# Fitting a Minibinder to a Hydrophobic Face of DnaA

A surface rich in aliphatic side chains offers a binder much to bury but few directional bonds to fix its position. This was the problem posed by the site on the target, a bacterial protein containing the C-terminal domain of the chromosomal replication initiator DnaA. The binder was an 82-residue minibinder that met it with two helices. All structures and binding effects described here were computed, and none was measured.

Target sequence: MKWFVPISTIPSIIHYLASELTEDVRQLESALIGVTAKSILLGEPIDLKLAESVTKNIIHQWKNITIDVIKNMVCKNYNISISDIVSSSRKKSIVRPRQIAIYLSRRYTDNSLQAIGRSFNRYHATALHSIGTIEQELKEKSPLQKHMEFFCQKLESGKF

Starting binder: MSRAERRRREERELVEELFYEFLLENLGRMVRVYARSPEREKPRVLREIERRLREMQGAESVREYERAKRRFERLMERLERR

In silico complex, binder last:
Amino acid sequence: MKWFVPISTIPSIIHYLASELTEDVRQLESALIGVTAKSILLGEPIDLKLAESVTKNIIHQWKNITIDVIKNMVCKNYNISISDIVSSSRKKSIVRPRQIAIYLSRRYTDNSLQAIGRSFNRYHATALHSIGTIEQELKEKSPLQKHMEFFCQKLESGKF
Amino acid sequence: MSRAERRRREERELVEELFYEFLLENLGRMVRVYARSPEREKPRVLREIERRLREMQGAESVREYERAKRRFERLMERLERR
């Protein structure tokens, strides 16, 4: 069997993958797996076209993530209602899931802080504070790390 | 075709297969090394990677291929230490 690899395209592939996906390690890892799988399993050549195709599919899958998807996923996991998560309640059982949902909305959607705030009946300053609280807790190696990993995996896999 | 010509053809085909498998195994490594390089050095890193890949693909024997692959490995180890 003759194997052909257009060597002149490999630097372009390296540059493309590094520039498009290095802000999120999970997207880059998915793209590398995707390129490998398509080349081995489907017999497609390793070139820039293959890399672009894989990358665009991954980015497109993330565009299906909306604030409403995130609300529903978090509410289901914590067994609270949509009305609870957007309410003015200060109960920890409600505030904590709300903060998580706001953080995920910032991470996985392209909505502004103002739009995210409005979706949770909050001013953007309150949404920013919620994000900061979650970010700080993730740095402290809290139980939140495992819960956050679970949510991230569900959103990134499209199993929501 | 002579016996020597058949052996050379078979060896070149083996090198092509080895190089394809190498690319699948090392694409991620090359991307990560490039991404971590300082922006000023990135064009040089790409040129050095490309040169090593061309040496491997252009090998006419397995021995020549393995020598080129060792040069690639030394480049990667140097870049990974940064």

Each round was compared with the incumbent, the best design up to that point.

## Round 1: F19I

With F19I in the binder, predicted binding held steady. Phe19, on the first helix, had packed against target Ile7, which the smaller isoleucine only grazed. Binder Leu23 gained contact with Ile7, perhaps compensating, although other contacts lapsed, including the hydrogen bond from binder Gln57 to the backbone of target Val5. The starting design remained the incumbent.

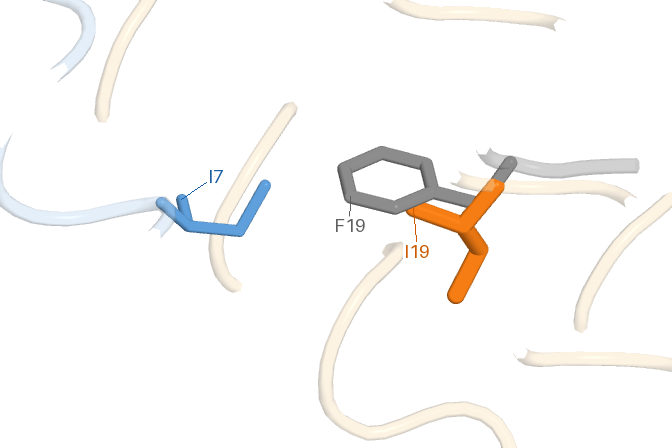
F19I beside target Ile7, with the old side chain in gray, the new in orange and target residues in blue. These views use one predicted model apiece and draw its polar contacts as dashes; only those that persist from model to model count as bonds in the text.

## Round 2: F19Y+L53Y

F19Y+L53Y decreased predicted binding. Phe19 and the second helix's Leu53 had both rested on target Ile7, with Leu53 also reaching Ile10. The variant had no reliable pose. Two hydroxyl-bearing rings may have crowded this nonpolar patch, but their effects could not be separated.

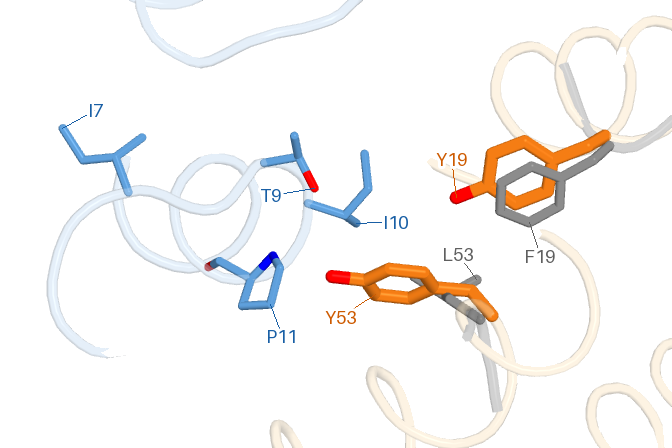
F19Y+L53Y near target Ile7, Thr9, Ile10 and Pro11.

## Round 3: Q57A

Introducing Q57A was expected to make binding far weaker. Gln57, on the second helix, had hydrogen-bonded to the backbone of target Val5 and packed against Ile7. Alanine lacks both the amide and the reach, and no dependable pose emerged. Since round 1 had lost that bond harmlessly, packing probably mattered too.

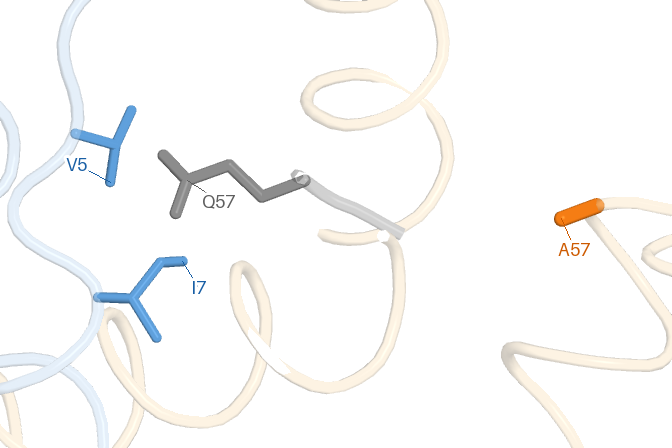
Q57A, laid onto the earlier design's pose, with target Val5 and Ile7.

## Round 4: Y34I+R54K

Y34I+R54K weakened modelled binding. Tyr34 had covered target Ile14, His15 and Ala18 and hydrogen-bonded to His15, while Arg54 had lain against target Ile7. The new pose was uncertain. Losing the tyrosine's ring and hydroxyl seemed the more disruptive change, though neither edit was tested alone.

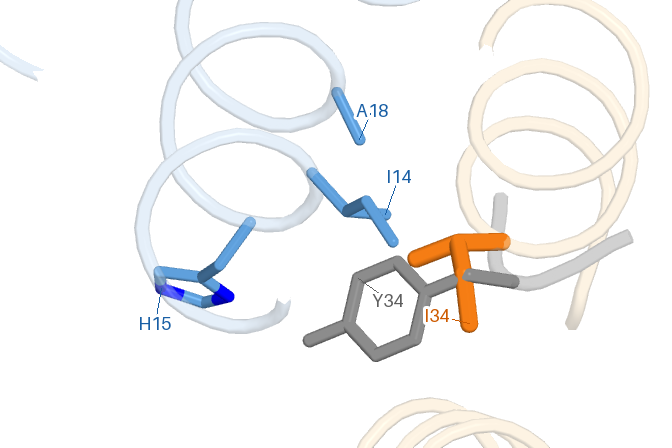
Y34I beside target Ile14, His15 and Ala18.

## Round 5: Y20R

Y20R left the predicted interaction essentially as it was. Tyr20, on the first helix, had packed against target Trp3, Val5 and Ile46 and hydrogen-bonded to Ser39. Arginine kept only Trp3. Binder Leu27 exchanged target Ile13 for Ile46, and binder Val31 gained Leu32, which may have offset the loss. The edit was not retained.

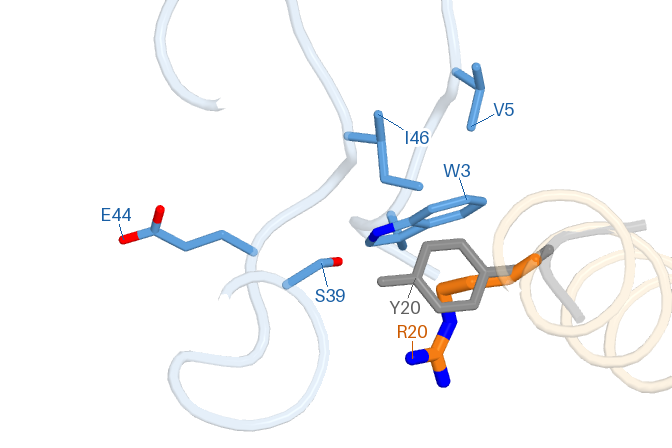
Y20R among target Trp3, Val5, Ser39, Glu44 and Ile46.

## Round 6: E17D+L53R

E17D+L53R made for a worse binder in the prediction. Glu17 had packed against target Trp3, and Leu53 against Ile7 and Ile10. The variant could not be placed with confidence. A charge between two isoleucines was a plausible liability, but the shorter aspartate might also have contributed.

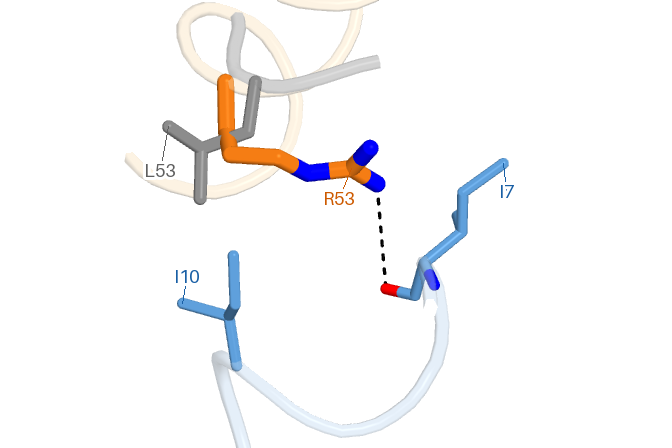
L53R beside target Ile7 and Ile10.

## Round 7: L46H

With L46H, computed binding worsened. Leu46, on the second helix, had sat against target Pro11 and Ile14, and the histidine variant found no convincing pose. Neither partner offers a side-chain hydrogen bond, so a polar imidazole was probably a poor substitute for leucine.

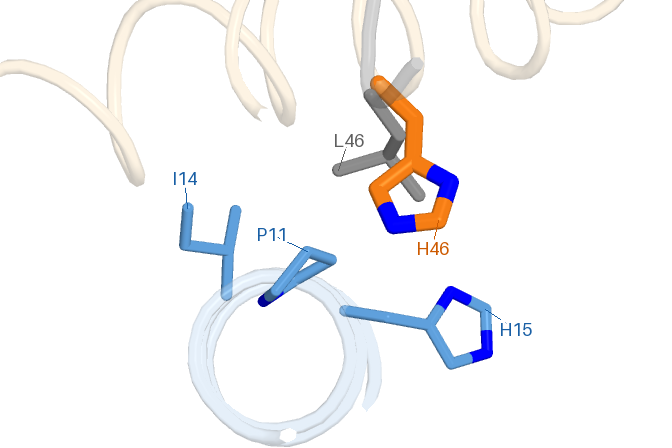
L46H near target Pro11, Ile14 and His15.

## Round 8: E16L+L18E

E16L+L18E brought a large increase in predicted binding and became the incumbent. Glu16 had only brushed target Lys2 and Trp3, and leucine likewise brushed Met1 and Trp3. Binder position 18 had no persistent contact before or after.

The gains lay elsewhere on the first helix, where Phe19 reached target Val5, Leu23 reached Ile10 and Ala35 reached Thr22. Exchanging the places of a charged and a nonpolar residue may have seated the helix better, but the edited residues' own contacts did not explain the result.

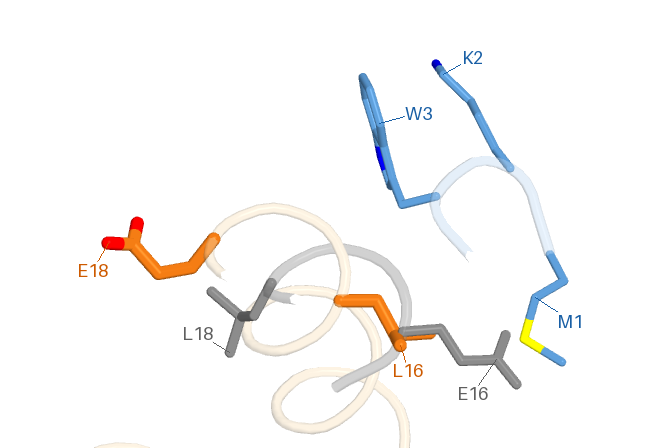
E16L+L18E with target Met1, Lys2 and Trp3.

## Round 9: R32Y+A35K

Adding R32Y+A35K was predicted to loosen binding. Tyr32 packed on target Leu28, which arginine had hardly reached. However, Ala35's snug contact with target Thr22 gave way to a lysine that skimmed Ala18, Leu21, Thr22 and Leu28, and binder Tyr20 lost target Ile46. The long, charged lysine may have fitted poorly, though its effect was not isolated.

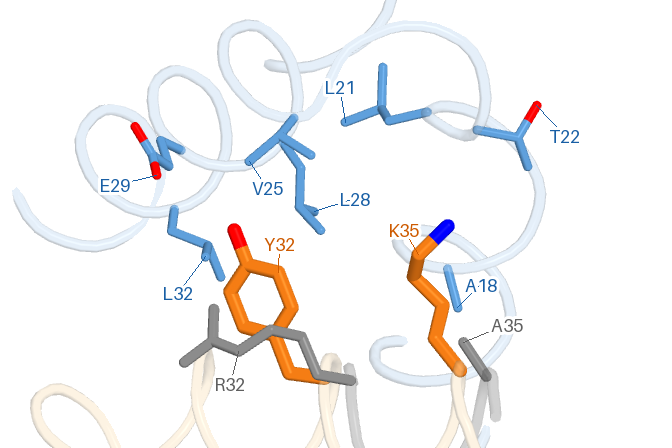
R32Y+A35K near target Ala18, Leu21, Thr22 and Leu28.

## Round 10: R44E

R44E left modelled binding about unchanged and was not kept. Neither arginine nor glutamate at this second-helix position made lasting contact with the target, which probably explained why reversing the charge mattered so little.

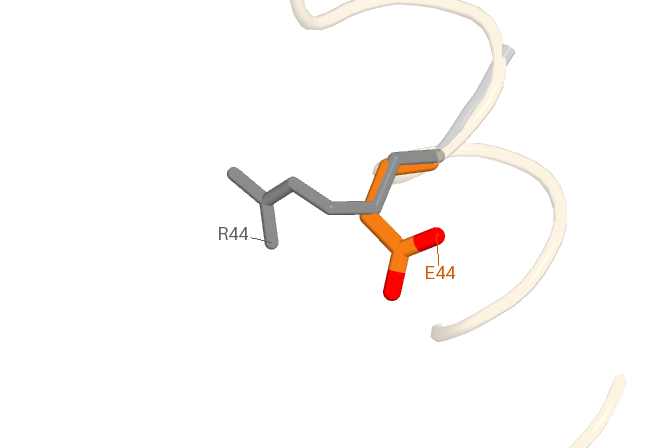
R44E, with no target residue close enough to be drawn.

## Round 11: E21F

E21F strengthened the predicted interaction. Glu21, on the first helix, had made no stable contact, whereas phenylalanine packed against target Trp3 and Ile40. The ring apparently extended the interface over nonpolar surface that a carboxylate was ill suited to cover. This edit joined E16L+L18E in the incumbent.

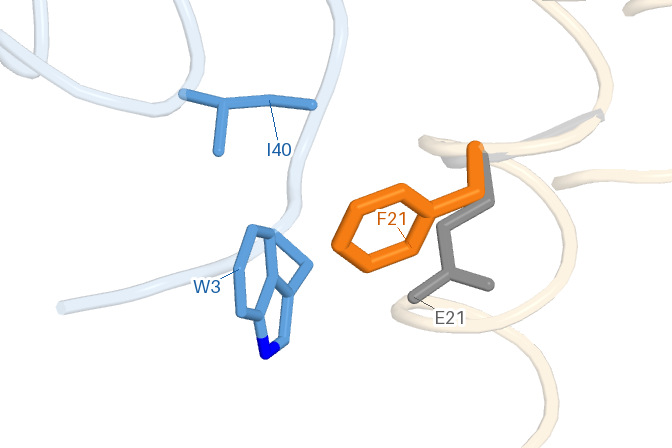
E21F beside target Trp3 and Ile40.

## Round 12: F21W+V31I

F21W+V31I yielded a binder computed to be about as good as the incumbent. Trp21 kept target Ile40 but lost Trp3. Ile31 preserved valine's contacts with target Ile14, Leu17, Ala18 and Leu28, while binder Leu27 lost Leu17. Both positions seemed to accept modest enlargement, unless opposing effects cancelled. Neither edit was carried forward.

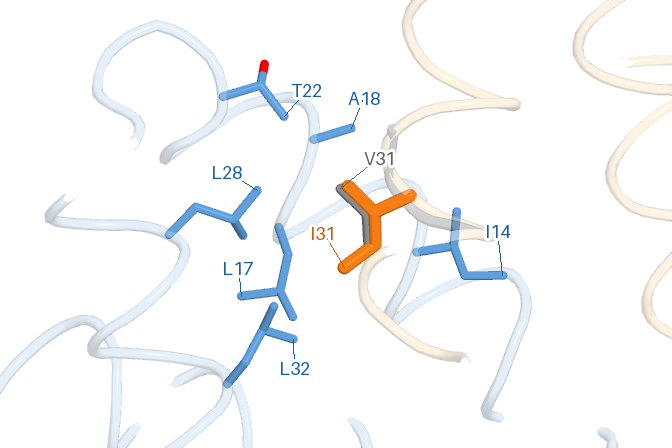
V31I among target Ile14, Leu17, Ala18 and Leu28.

## Round 13: M30L

Under M30L, predicted binding stayed level. Leucine packed against target Ile14 just as methionine had, so the shape of this first-helix side chain appeared to matter little. The incumbent kept Met30.

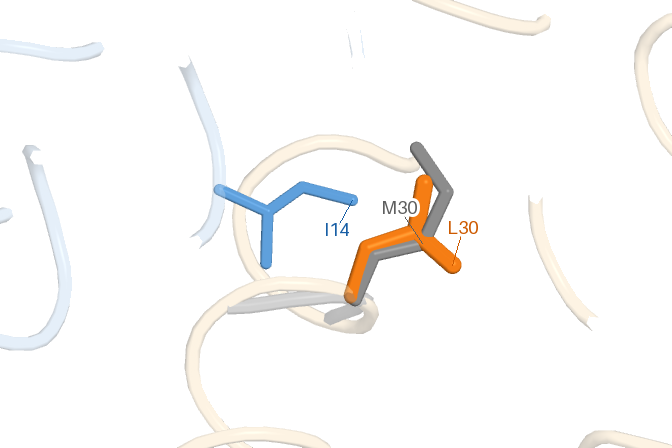
M30L beside target Ile14.

## Round 14: L27R+L46H

L27R+L46H caused a steep decrease in predicted binding and left no credible pose. Leu27 had nestled against target Ile13, Leu17 and Leu32, and Leu46 against Pro11 and Ile14. L46H alone had already been harmful in the starting design. Burying arginine among aliphatic residues probably added to the damage, although the backgrounds differed.

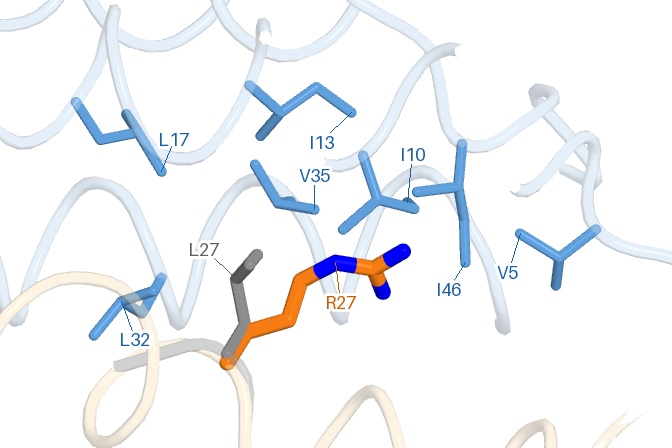
L27R, laid onto the earlier design's pose, near target Ile13, Leu17 and Leu32.

## Round 15: Y20R

Applied to the current incumbent, Y20R was expected to make binding much weaker. Arginine kept target Trp3 and hydrogen-bonded to Ser39 and to the backbones of Ser39 and Glu44, but gave up tyrosine's packing on Val5 and Ile46. Binder Phe21 also lost target Trp3.

The same edit had been neutral in round 5, where neighbouring residues gained contacts. No such gains appeared here, and the extra hydrogen bonds apparently could not replace the lost packing.

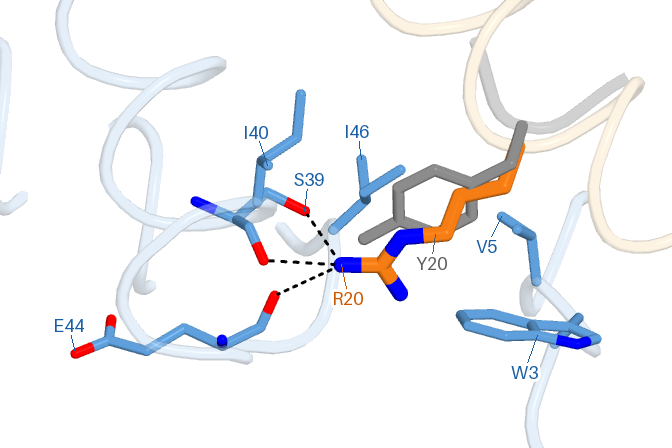
Y20R with target Trp3, Val5, Ser39, Ile40, Glu44 and Ile46.

## Round 16: V31W

V31W sharply weakened modelled binding. Tryptophan retained target Leu17, Ala18 and Leu28 but lost Ile14. Binder Leu27, Ala35 and Ile49 also lost their contacts with target Leu17, Thr22 and Ile14, respectively. A hollow that had accommodated valine and isoleucine was probably too small for an indole, which wedged the surfaces apart.

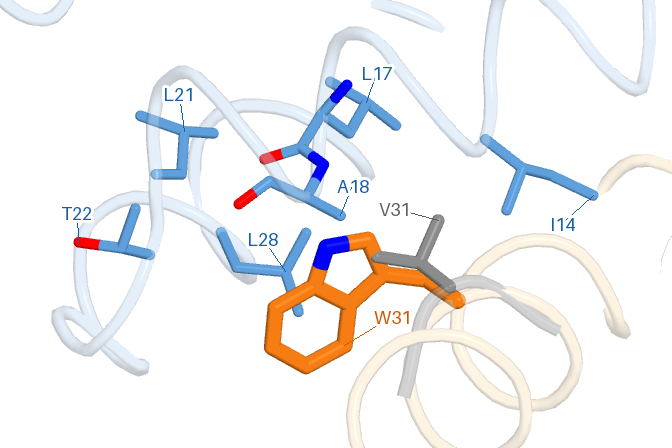
V31W among target Ile14, Leu17, Ala18, Leu21, Thr22 and Leu28.

## Round 17: R54L+Q57G

R54L+Q57G greatly weakened the predicted interaction, and the pose became unreliable. Arg54 had packed against target Ile7, while Gln57 had contacted Phe4, Val5 and Ile7 and hydrogen-bonded to the Val5 backbone. Glycine removes that side chain and tends to destabilize helices. The result echoed Q57A, though a contribution from R54L could not be excluded.

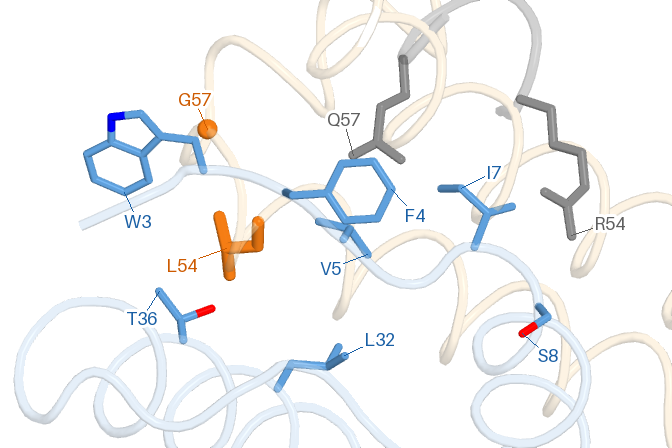
R54L+Q57G, laid onto the earlier design's pose, near target Phe4, Val5 and Ile7.

## Round 18: M30Q

M30Q made for a binder of similar predicted strength and was not adopted. Glutamine packed on target Ile14, as methionine and leucine had. Its methylene groups presumably supplied the contact while the amide stayed exposed to water.

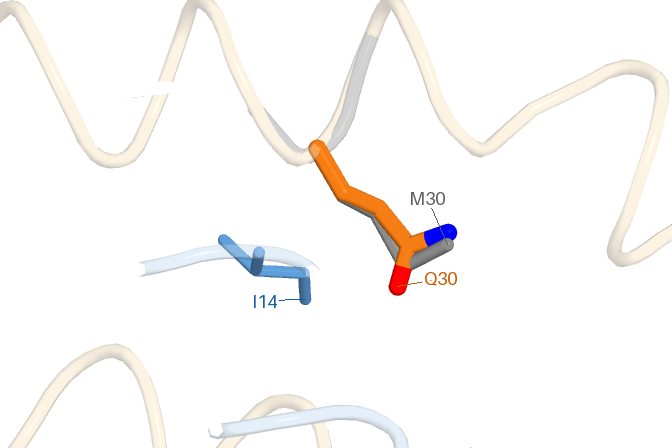
M30Q beside target Ile14.

## What the target asked of a binder

The best design carried E16L+L18E+E21F. Its interface was confidently modelled, and it was predicted to bind far better than the starting design.

Final binder: MSRAERRRREERELVLEEFYFFLLENLGRMVRVYARSPEREKPRVLREIERRLREMQGAESVREYERAKRRFERLMERLERR

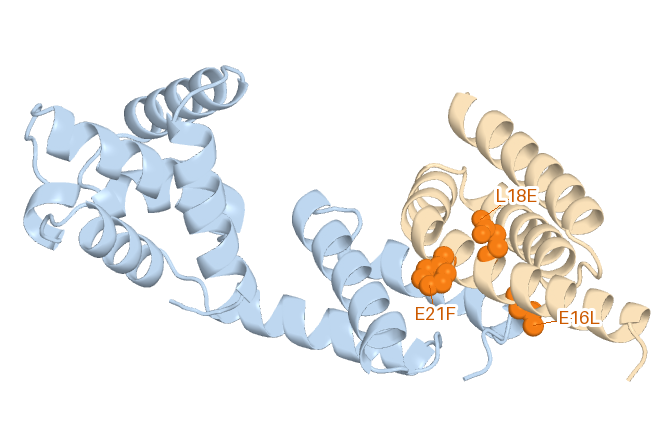
The final complex, with the target in pale blue, the binder in pale orange and side chains that differ from the start as orange spheres.

The predictions favored an aliphatic core of binder Leu23, Leu24, Leu27, Val31, Leu46 and Leu53, covering the target's isoleucines and leucines, with a compact side chain at position 31. Aromatic residues flanked this core. Binder Tyr20 and Phe21 enclosed target Trp3, while Tyr34 packed against and hydrogen-bonded to target His15. Binder Gln57 supplied both packing and a backbone hydrogen bond at target Val5. Leu16 and Glu18 were favored as a pair, and binder positions 30 and 44 tolerated the changes tried.

The predictions disfavored truncating Gln57, placing tryptophan at 31 or histidine at 46, and replacing Tyr20 with arginine in the improved interface. On the less direct evidence of paired edits, they also argued against charge at binder positions 27, 35 and 53, and against removing the ring of Tyr34.